# Mutating a nanobody against HI_0487

The target is the uncharacterized protein HI_0487 from Haemophilus influenzae.

Target sequence: MRLFKQLERWKIRRQINQSIIDVIFRLRDRLAHYWQADVNTPQVDFMLLHIACSLGRIERGGCVSSLYSEMLEEMQSAVIFPQVLAIHQDLLKLMPFSIPEAEQTYFLANIHSLVLEQKQLKPLK

Starting nanobody, numbered sequentially along the chain: QLQLVESGGGLVQAGGSMRLSCAASRNIGMYITGWHRQAPGKQRELVAKIFLVLTVYADSVKGRFTISRDNTKNTVYLQMNSLKVEDTAVYYCAAQHPGEDDTYWGQGTQVTVSS

The predicted pose of the binder on its target:
Amino acid sequence: MRLFKQLERWKIRRQINQSIIDVIFRLRDRLAHYWQADVNTPQVDFMLLHIACSLGRIERGGCVSSLYSEMLEEMQSAVIFPQVLAIHQDLLKLMPFSIPEAEQTYFLANIHSLVLEQKQLKPLK
Amino acid sequence: QLQLVESGGGLVQAGGSMRLSCAASRNIGMYITGWHRQAPGKQRELVAKIFLVLTVYADSVKGRFTISRDNTKNTVYLQMNSLKVEDTAVYYCAAQHPGEDDTYWGQGTQVTVSS
């Protein structure tokens, strides 16, 4: 799966704009260089595409319903949740506008999956 | 338009195992996907849902059924172990994008558990 190619397709279809694409690559760089994640994986591509889709929807005035409560509870009760939350809060600083809480639940789910897959994401000093 | 095609159903003896597959016509990584079932004369009920690594199961199948997903194959699986006659139903694959109201459904696959 190719992150850039899919983002360009959505831009051509006017579902996202160049500003959103620039944010996505800044997020990817932050994950790679500050959090030391392996960003050359299909999982990170899906995560970033998910965020791009969300940003496009929010800019158009849309919003999703929150993630199902049982899934939220599983995620929030996990041992890794403090790390997931820390990464989430750091990445929120790069967002181009306020992110509705319901949309944030899907961001958290993606970060949760990332931490499980890569296990030891730690900030660079 | 997302299309879903179930396979793997059939006849199985009680206590047996069966694996259902649901092939999607395009990438489902951003979809909440799952399985529902409908027994004769009953309403369709949730069996399991999966989003990324997060799962939800109906109480009646917990510990016996496992939902999983392979995004590289755009396929959702339902592993059914310790099958009971009560599990007999048509099983439907479902997918919903969080930003959309509509749910996409497959045509279903029959699972029959004999005693």

Every structure here is a model, and every verdict on binding is predicted from it rather than measured.

## What do Phe51 to Trp, Leu54 to Phe and Val56 to His do?

The variant scores far below the starting design, our first incumbent. In the incumbent's CDR2 loop, Phe51 sits among the target's His50, Leu67, Met71, Tyr106 and Ala109, while Leu54 and Val56 also lean on target Met71. With all three enlarged, the nanobody cannot be placed reliably. Crowding is plausible, but no single mutation can be blamed.

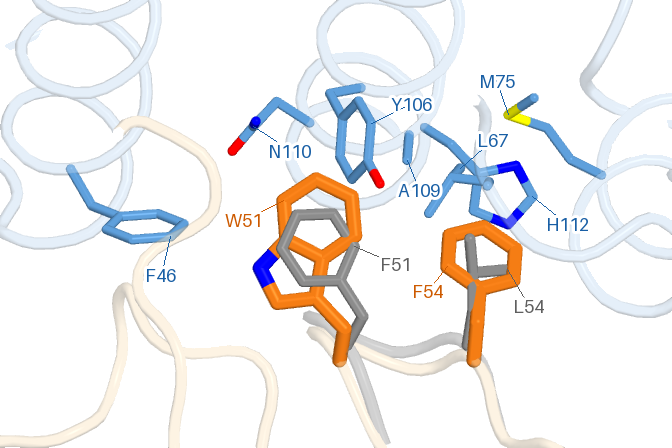
Phe51 to Trp and Leu54 to Phe near target Leu67, Met75 and Tyr106, with old side chains gray, new ones orange and target residues blue. Here and below, any dashes link polar atoms that lie close in one sampled model; a bond that most other predictions lack is treated as absent in the text.

## How do Ile32 to Phe and Phe51 to Asn fare?

Predicted affinity is far lower. The binder's Ile32, in CDR1, originally rests against target Tyr68, and the new complex is too uncertain to read. A small, polar Asn at 51 probably suits its largely hydrophobic surroundings poorly, though the added bulk at 32 may also hurt.

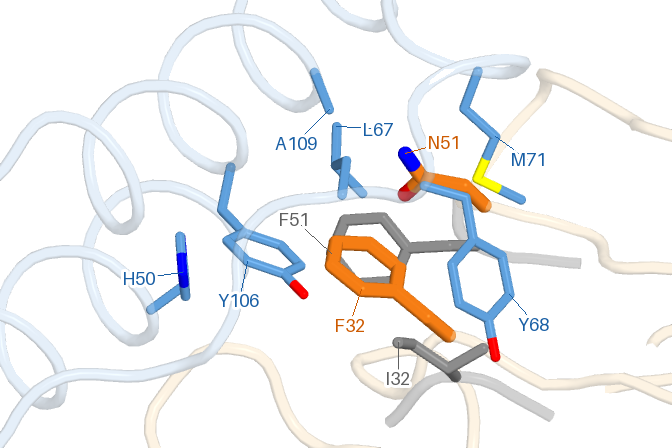
Phe51 to Asn and Ile32 to Phe, with target Leu67, Tyr68, Met71 and Tyr106.

## What about Thr55 to Tyr, Pro98 to Val and Gly99 to Ile?

This variant underperforms badly in silico and yields no dependable pose. In the incumbent, Thr55 grazes target Glu74, and in CDR3, Pro98 lies against target Tyr106 while Gly99 skims target Arg57 and Val64. Proline and glycine both have unusual backbone preferences, so replacing them may reshape the loop.

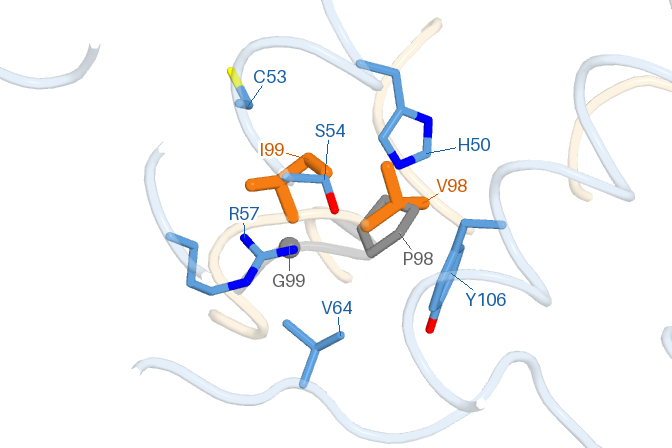
Gly99 to Ile and Pro98 to Val near target Arg57 and Tyr106, with the old binder laid onto the new pose.

## What follows from Met30 to Leu, Phe51 to Trp and Val53 to Gly?

The result scores far below the incumbent. The binder's Leu30 keeps target Trp10 but trades His50 for Phe46 and Leu49. Trp51 loses target Met71, Gly53 gives up target Ser113, and Pro98 leaves target Tyr106. A salt bridge forms from binder Lys62 to target Glu70, but binder Asp59 brings a like charge near that same glutamate. Lost packing and repulsion may both contribute.

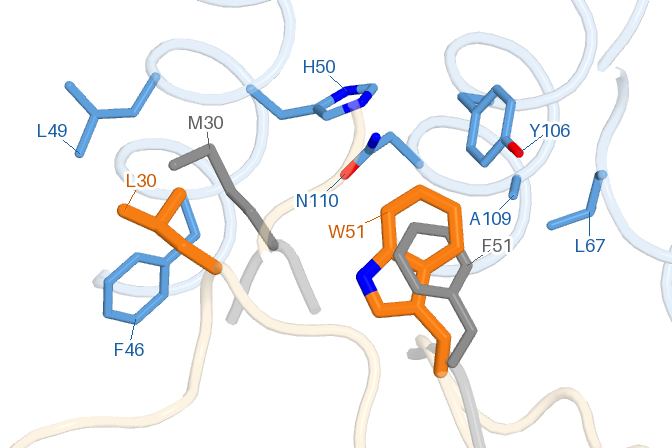
Phe51 to Trp and Met30 to Leu, with target Phe46, Leu49, His50 and Tyr106.

## Where do Val53 to Thr and Gly99 to Asp land?

They land about level with the incumbent, which stays. Thr53 keeps target Ser113 and adds Leu116, and Asp99 forms a salt bridge with target Arg57. Binder Met30 meanwhile shifts from target Trp10 to Leu49. The contacts look useful and do not explain the tie.

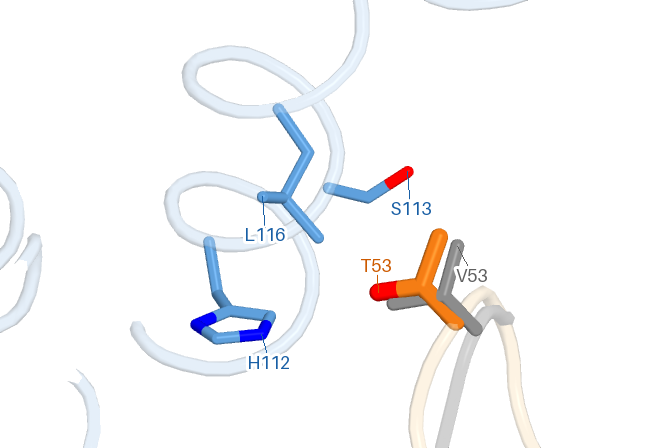
Val53 to Thr beside target His112, Ser113 and Leu116.

## How do Asn27 to Met and Gly99 to Val compare?

Predicted affinity is lower. Met27 retains target Phe46 and adds Met1. Val99 meets target His50, Cys53 and Arg57, with a backbone hydrogen bond to the arginine. However, binder Met30 loses target Trp10 and binder Val53 loses target Ser113, so the local gains may come at the expense of the wider fit.

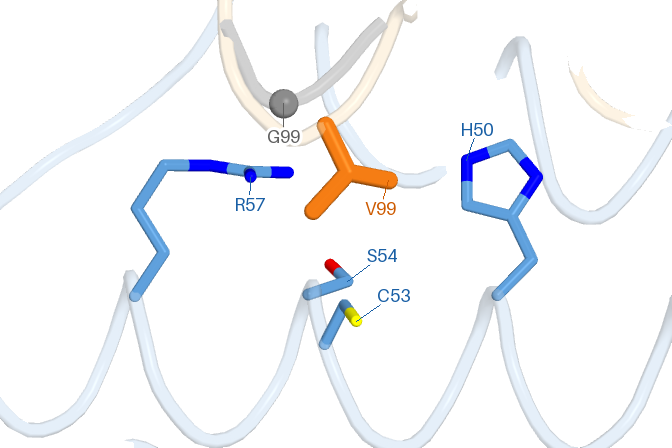
Gly99 to Val near target His50, Cys53 and Arg57, with the old binder laid onto the new pose.

## What happens with Lys49 to Trp, Ile50 to Leu and Thr55 to Glu?

The variant scores far below the incumbent, and its placement is unreliable. The binder's Lys49 originally lies against target Tyr68, while Ile50 and Thr55 only brush target Met71 and Glu74, respectively. A rigid Trp may not fit where the flexible Lys does, and Glu55 could repel Glu74.

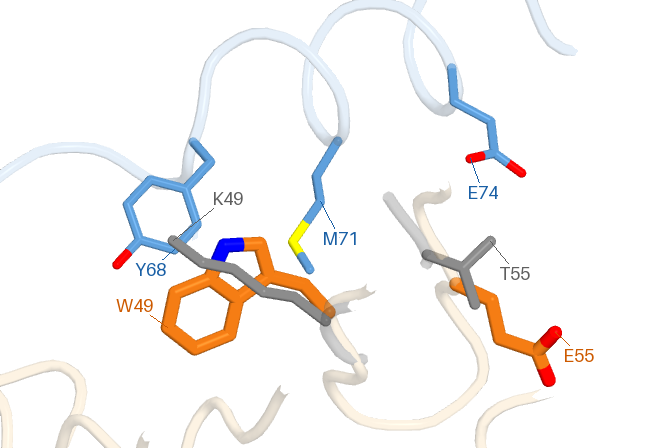
Lys49 to Trp and Thr55 to Glu, with target Tyr68, Met71 and Glu74.

## What is the effect of Ile32 to Thr, Val56 to Leu and Asp101 to Thr?

Predicted affinity is essentially unchanged, so the starting design remains the incumbent. Thr32 lets go of target Tyr68, while Leu56 picks it up alongside Glu70 and Met71, perhaps compensating. Binder position 101 has no lasting contact in either form.

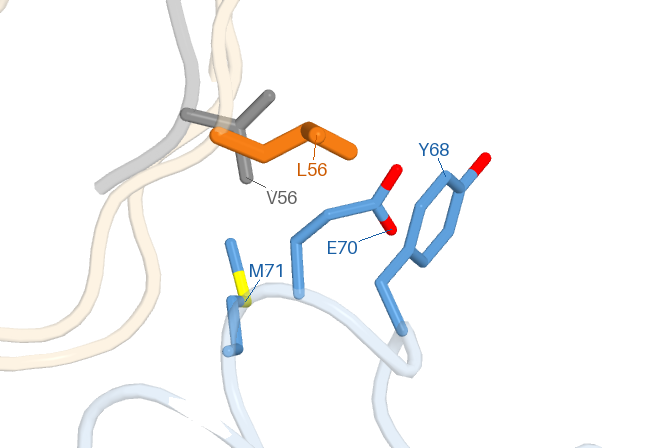
Val56 to Leu beside target Tyr68, Glu70 and Met71.

## How do Phe51 to Tyr and Val56 to Ala fare?

This pair outperforms the incumbent in silico, and both mutations carry forward. Tyr51 loses target His50 but keeps the ring's other neighbors and adds a hydrogen bond to target Asn110. Tyrosine seems suited to a hydrophobic pocket with a polar partner at its edge. The smaller Ala56 still touches target Glu70 and Met71, and framework Lys62 gains a salt bridge to Glu70. Either mutation could supply the benefit.

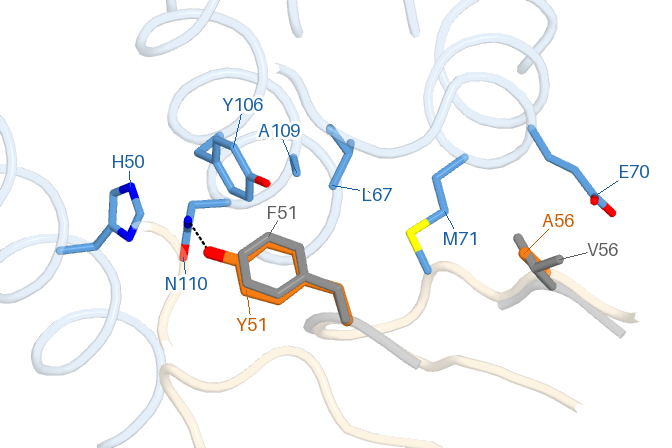
Phe51 to Tyr and Val56 to Ala, with target Glu70, Met71, Tyr106 and Asn110.

## What do Ile50 to Tyr, Tyr51 to Leu and Tyr57 to Lys do?

Predicted affinity is much lower, and no trustworthy pose emerges. Leu51 offers neither an aromatic ring nor a hydroxyl for target Asn110. The binder's Ile50 and Tyr57 only graze target Met71 and Glu70, but replacing them could disturb the shape of CDR2.

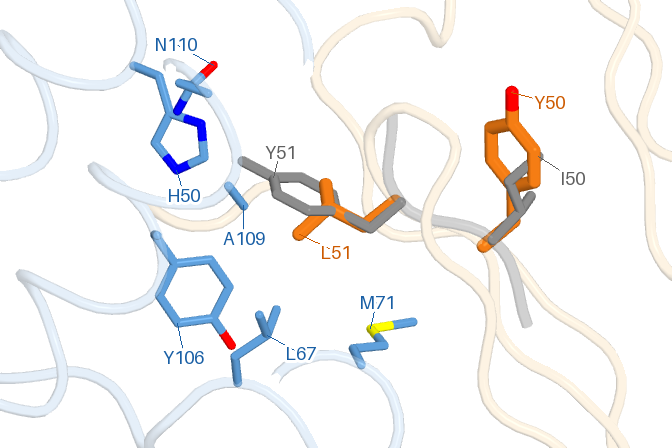
Tyr51 to Leu and Ile50 to Tyr, with target Leu67, Met71 and Asn110.

## What about Tyr51 to Phe and Ala56 to Ser?

The variant scores below the incumbent. Phe51 regains target His50 but cannot hydrogen bond to Asn110. The more polar Ser56 makes only glancing contact with target Glu70 and Met71, and binder Lys62 loses its salt bridge. Either site could account for the drop.

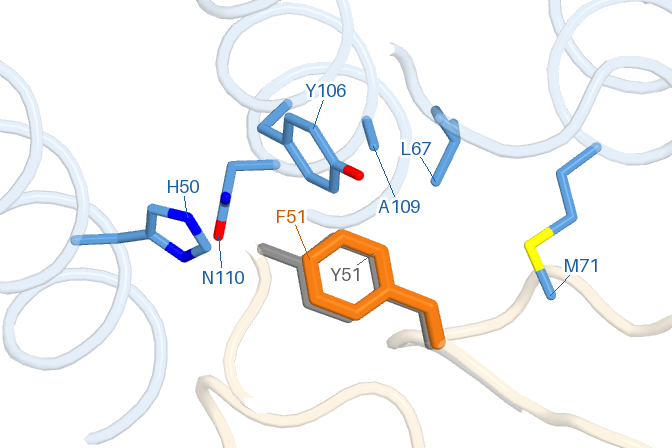
Tyr51 to Phe among target His50, Met71, Tyr106 and Asn110.

## Where do Tyr31 to Ser, His97 to Asn and Gly99 to Asp land?

They score above the incumbent, and all three are kept. Unlike the tiny glycine, Asp99 nestles against target His50 and Cys53, hydrogen bonds to the histidine and pairs its negative charge with target Arg57. Ser31, like Tyr31 before it, has no stable contact, and Asn97 drops a faint one with target Cys53.

Asp99 is the tempting explanation, but it only tied earlier alongside Thr53, without the His50 bond. Its value may depend on the surrounding residues.

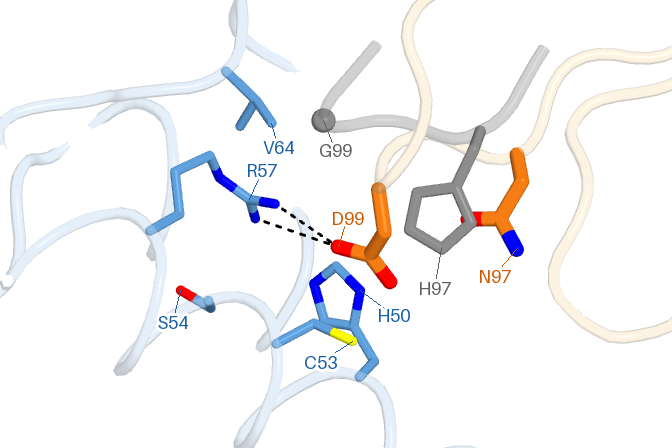
Gly99 to Asp and His97 to Asn, with target His50, Cys53 and Arg57.

## What happens with Gly29 to Tyr and Thr33 to Val?

Predicted affinity is higher, making this variant the incumbent. Gly29 has no steady partner, whereas Tyr29 rests its ring on target Phe46 and hydrogen bonds to target Gln43. That plausibly outweighs binder Met30 losing target Leu49. Binder position 33 makes no persistent contact before or after, although Val could help indirectly.

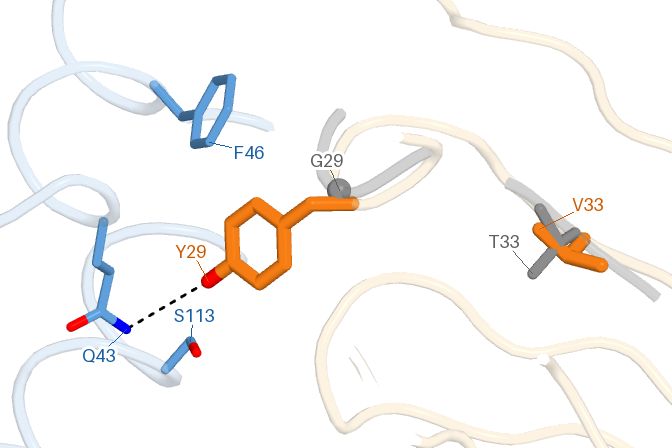
Gly29 to Tyr and Thr33 to Val, with target Gln43, Phe46 and Ser113.

## How do Tyr29 to Phe, Tyr51 to Phe and Gln96 to Arg compare?

The variant underperforms the incumbent in silico. Both rings keep their packing, but the hydrogen bonds to target Gln43 and Asn110 vanish with the hydroxyls. Arg96 just reaches target Tyr68, while binder Ala56 loses target Met71 and binder Lys62 loses its salt bridge. This suggests the hydroxyls matter, without isolating either.

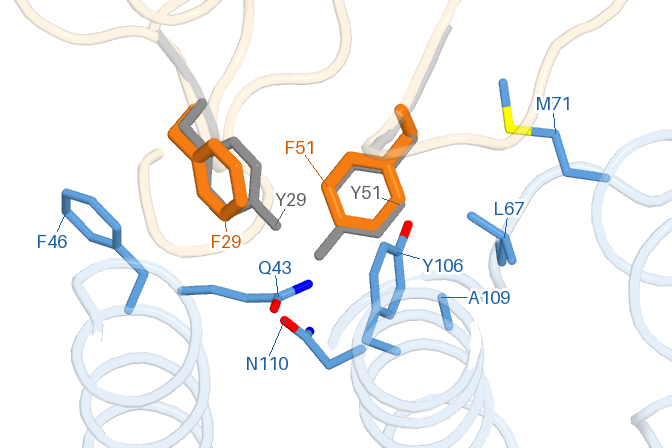
Tyr51 to Phe and Tyr29 to Phe, with target Gln43, Phe46, Tyr106 and Asn110.

## The final design and what the predictions favor

The best design carries Gly29 to Tyr, Tyr31 to Ser, Thr33 to Val, Phe51 to Tyr, Val56 to Ala, His97 to Asn and Gly99 to Asp. Its predicted affinity is far higher than the starting nanobody's, and its interface is confidently modeled.

Final sequence: QLQLVESGGGLVQAGGSMRLSCAASRNIYMSIVGWHRQAPGKQRELVAKIYLVLTAYADSVKGRFTISRDNTKNTVYLQMNSLKVEDTAVYYCAAQNPDEDDTYWGQGTQVTVSS

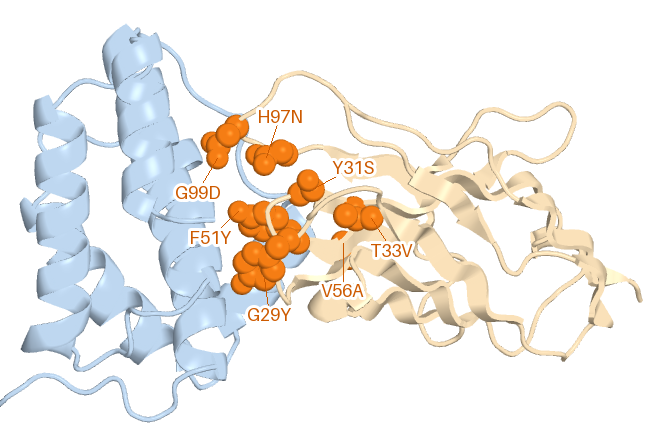
The whole final complex, with the target pale blue, the binder pale orange and side chains that differ from the start as orange spheres.

The predictions favor an interface centered on CDR2, with Tyr at binder position 51 lying among target Leu67, Met71, Tyr106 and Ala109 and bonding to Asn110. The binder's nonpolar Leu52, Val53, Leu54 and Ala56 extend that patch, with Lys49 against target Tyr68 and Lys62 paired with target Glu70. In CDR1 they favor Tyr29 for target Gln43 and Phe46, beside Met30. In CDR3 they favor Pro98 against target Tyr106 and an acidic Asp99 that reaches both target His50 and Arg57.

They disfavor variants with Trp, Asn or Leu at binder position 51, branched hydrophobic residues at 99, several bulkier residues in CDR2, or the two tyrosine hydroxyls removed. Because every variant combines mutations, these preferences are inferences about individual positions.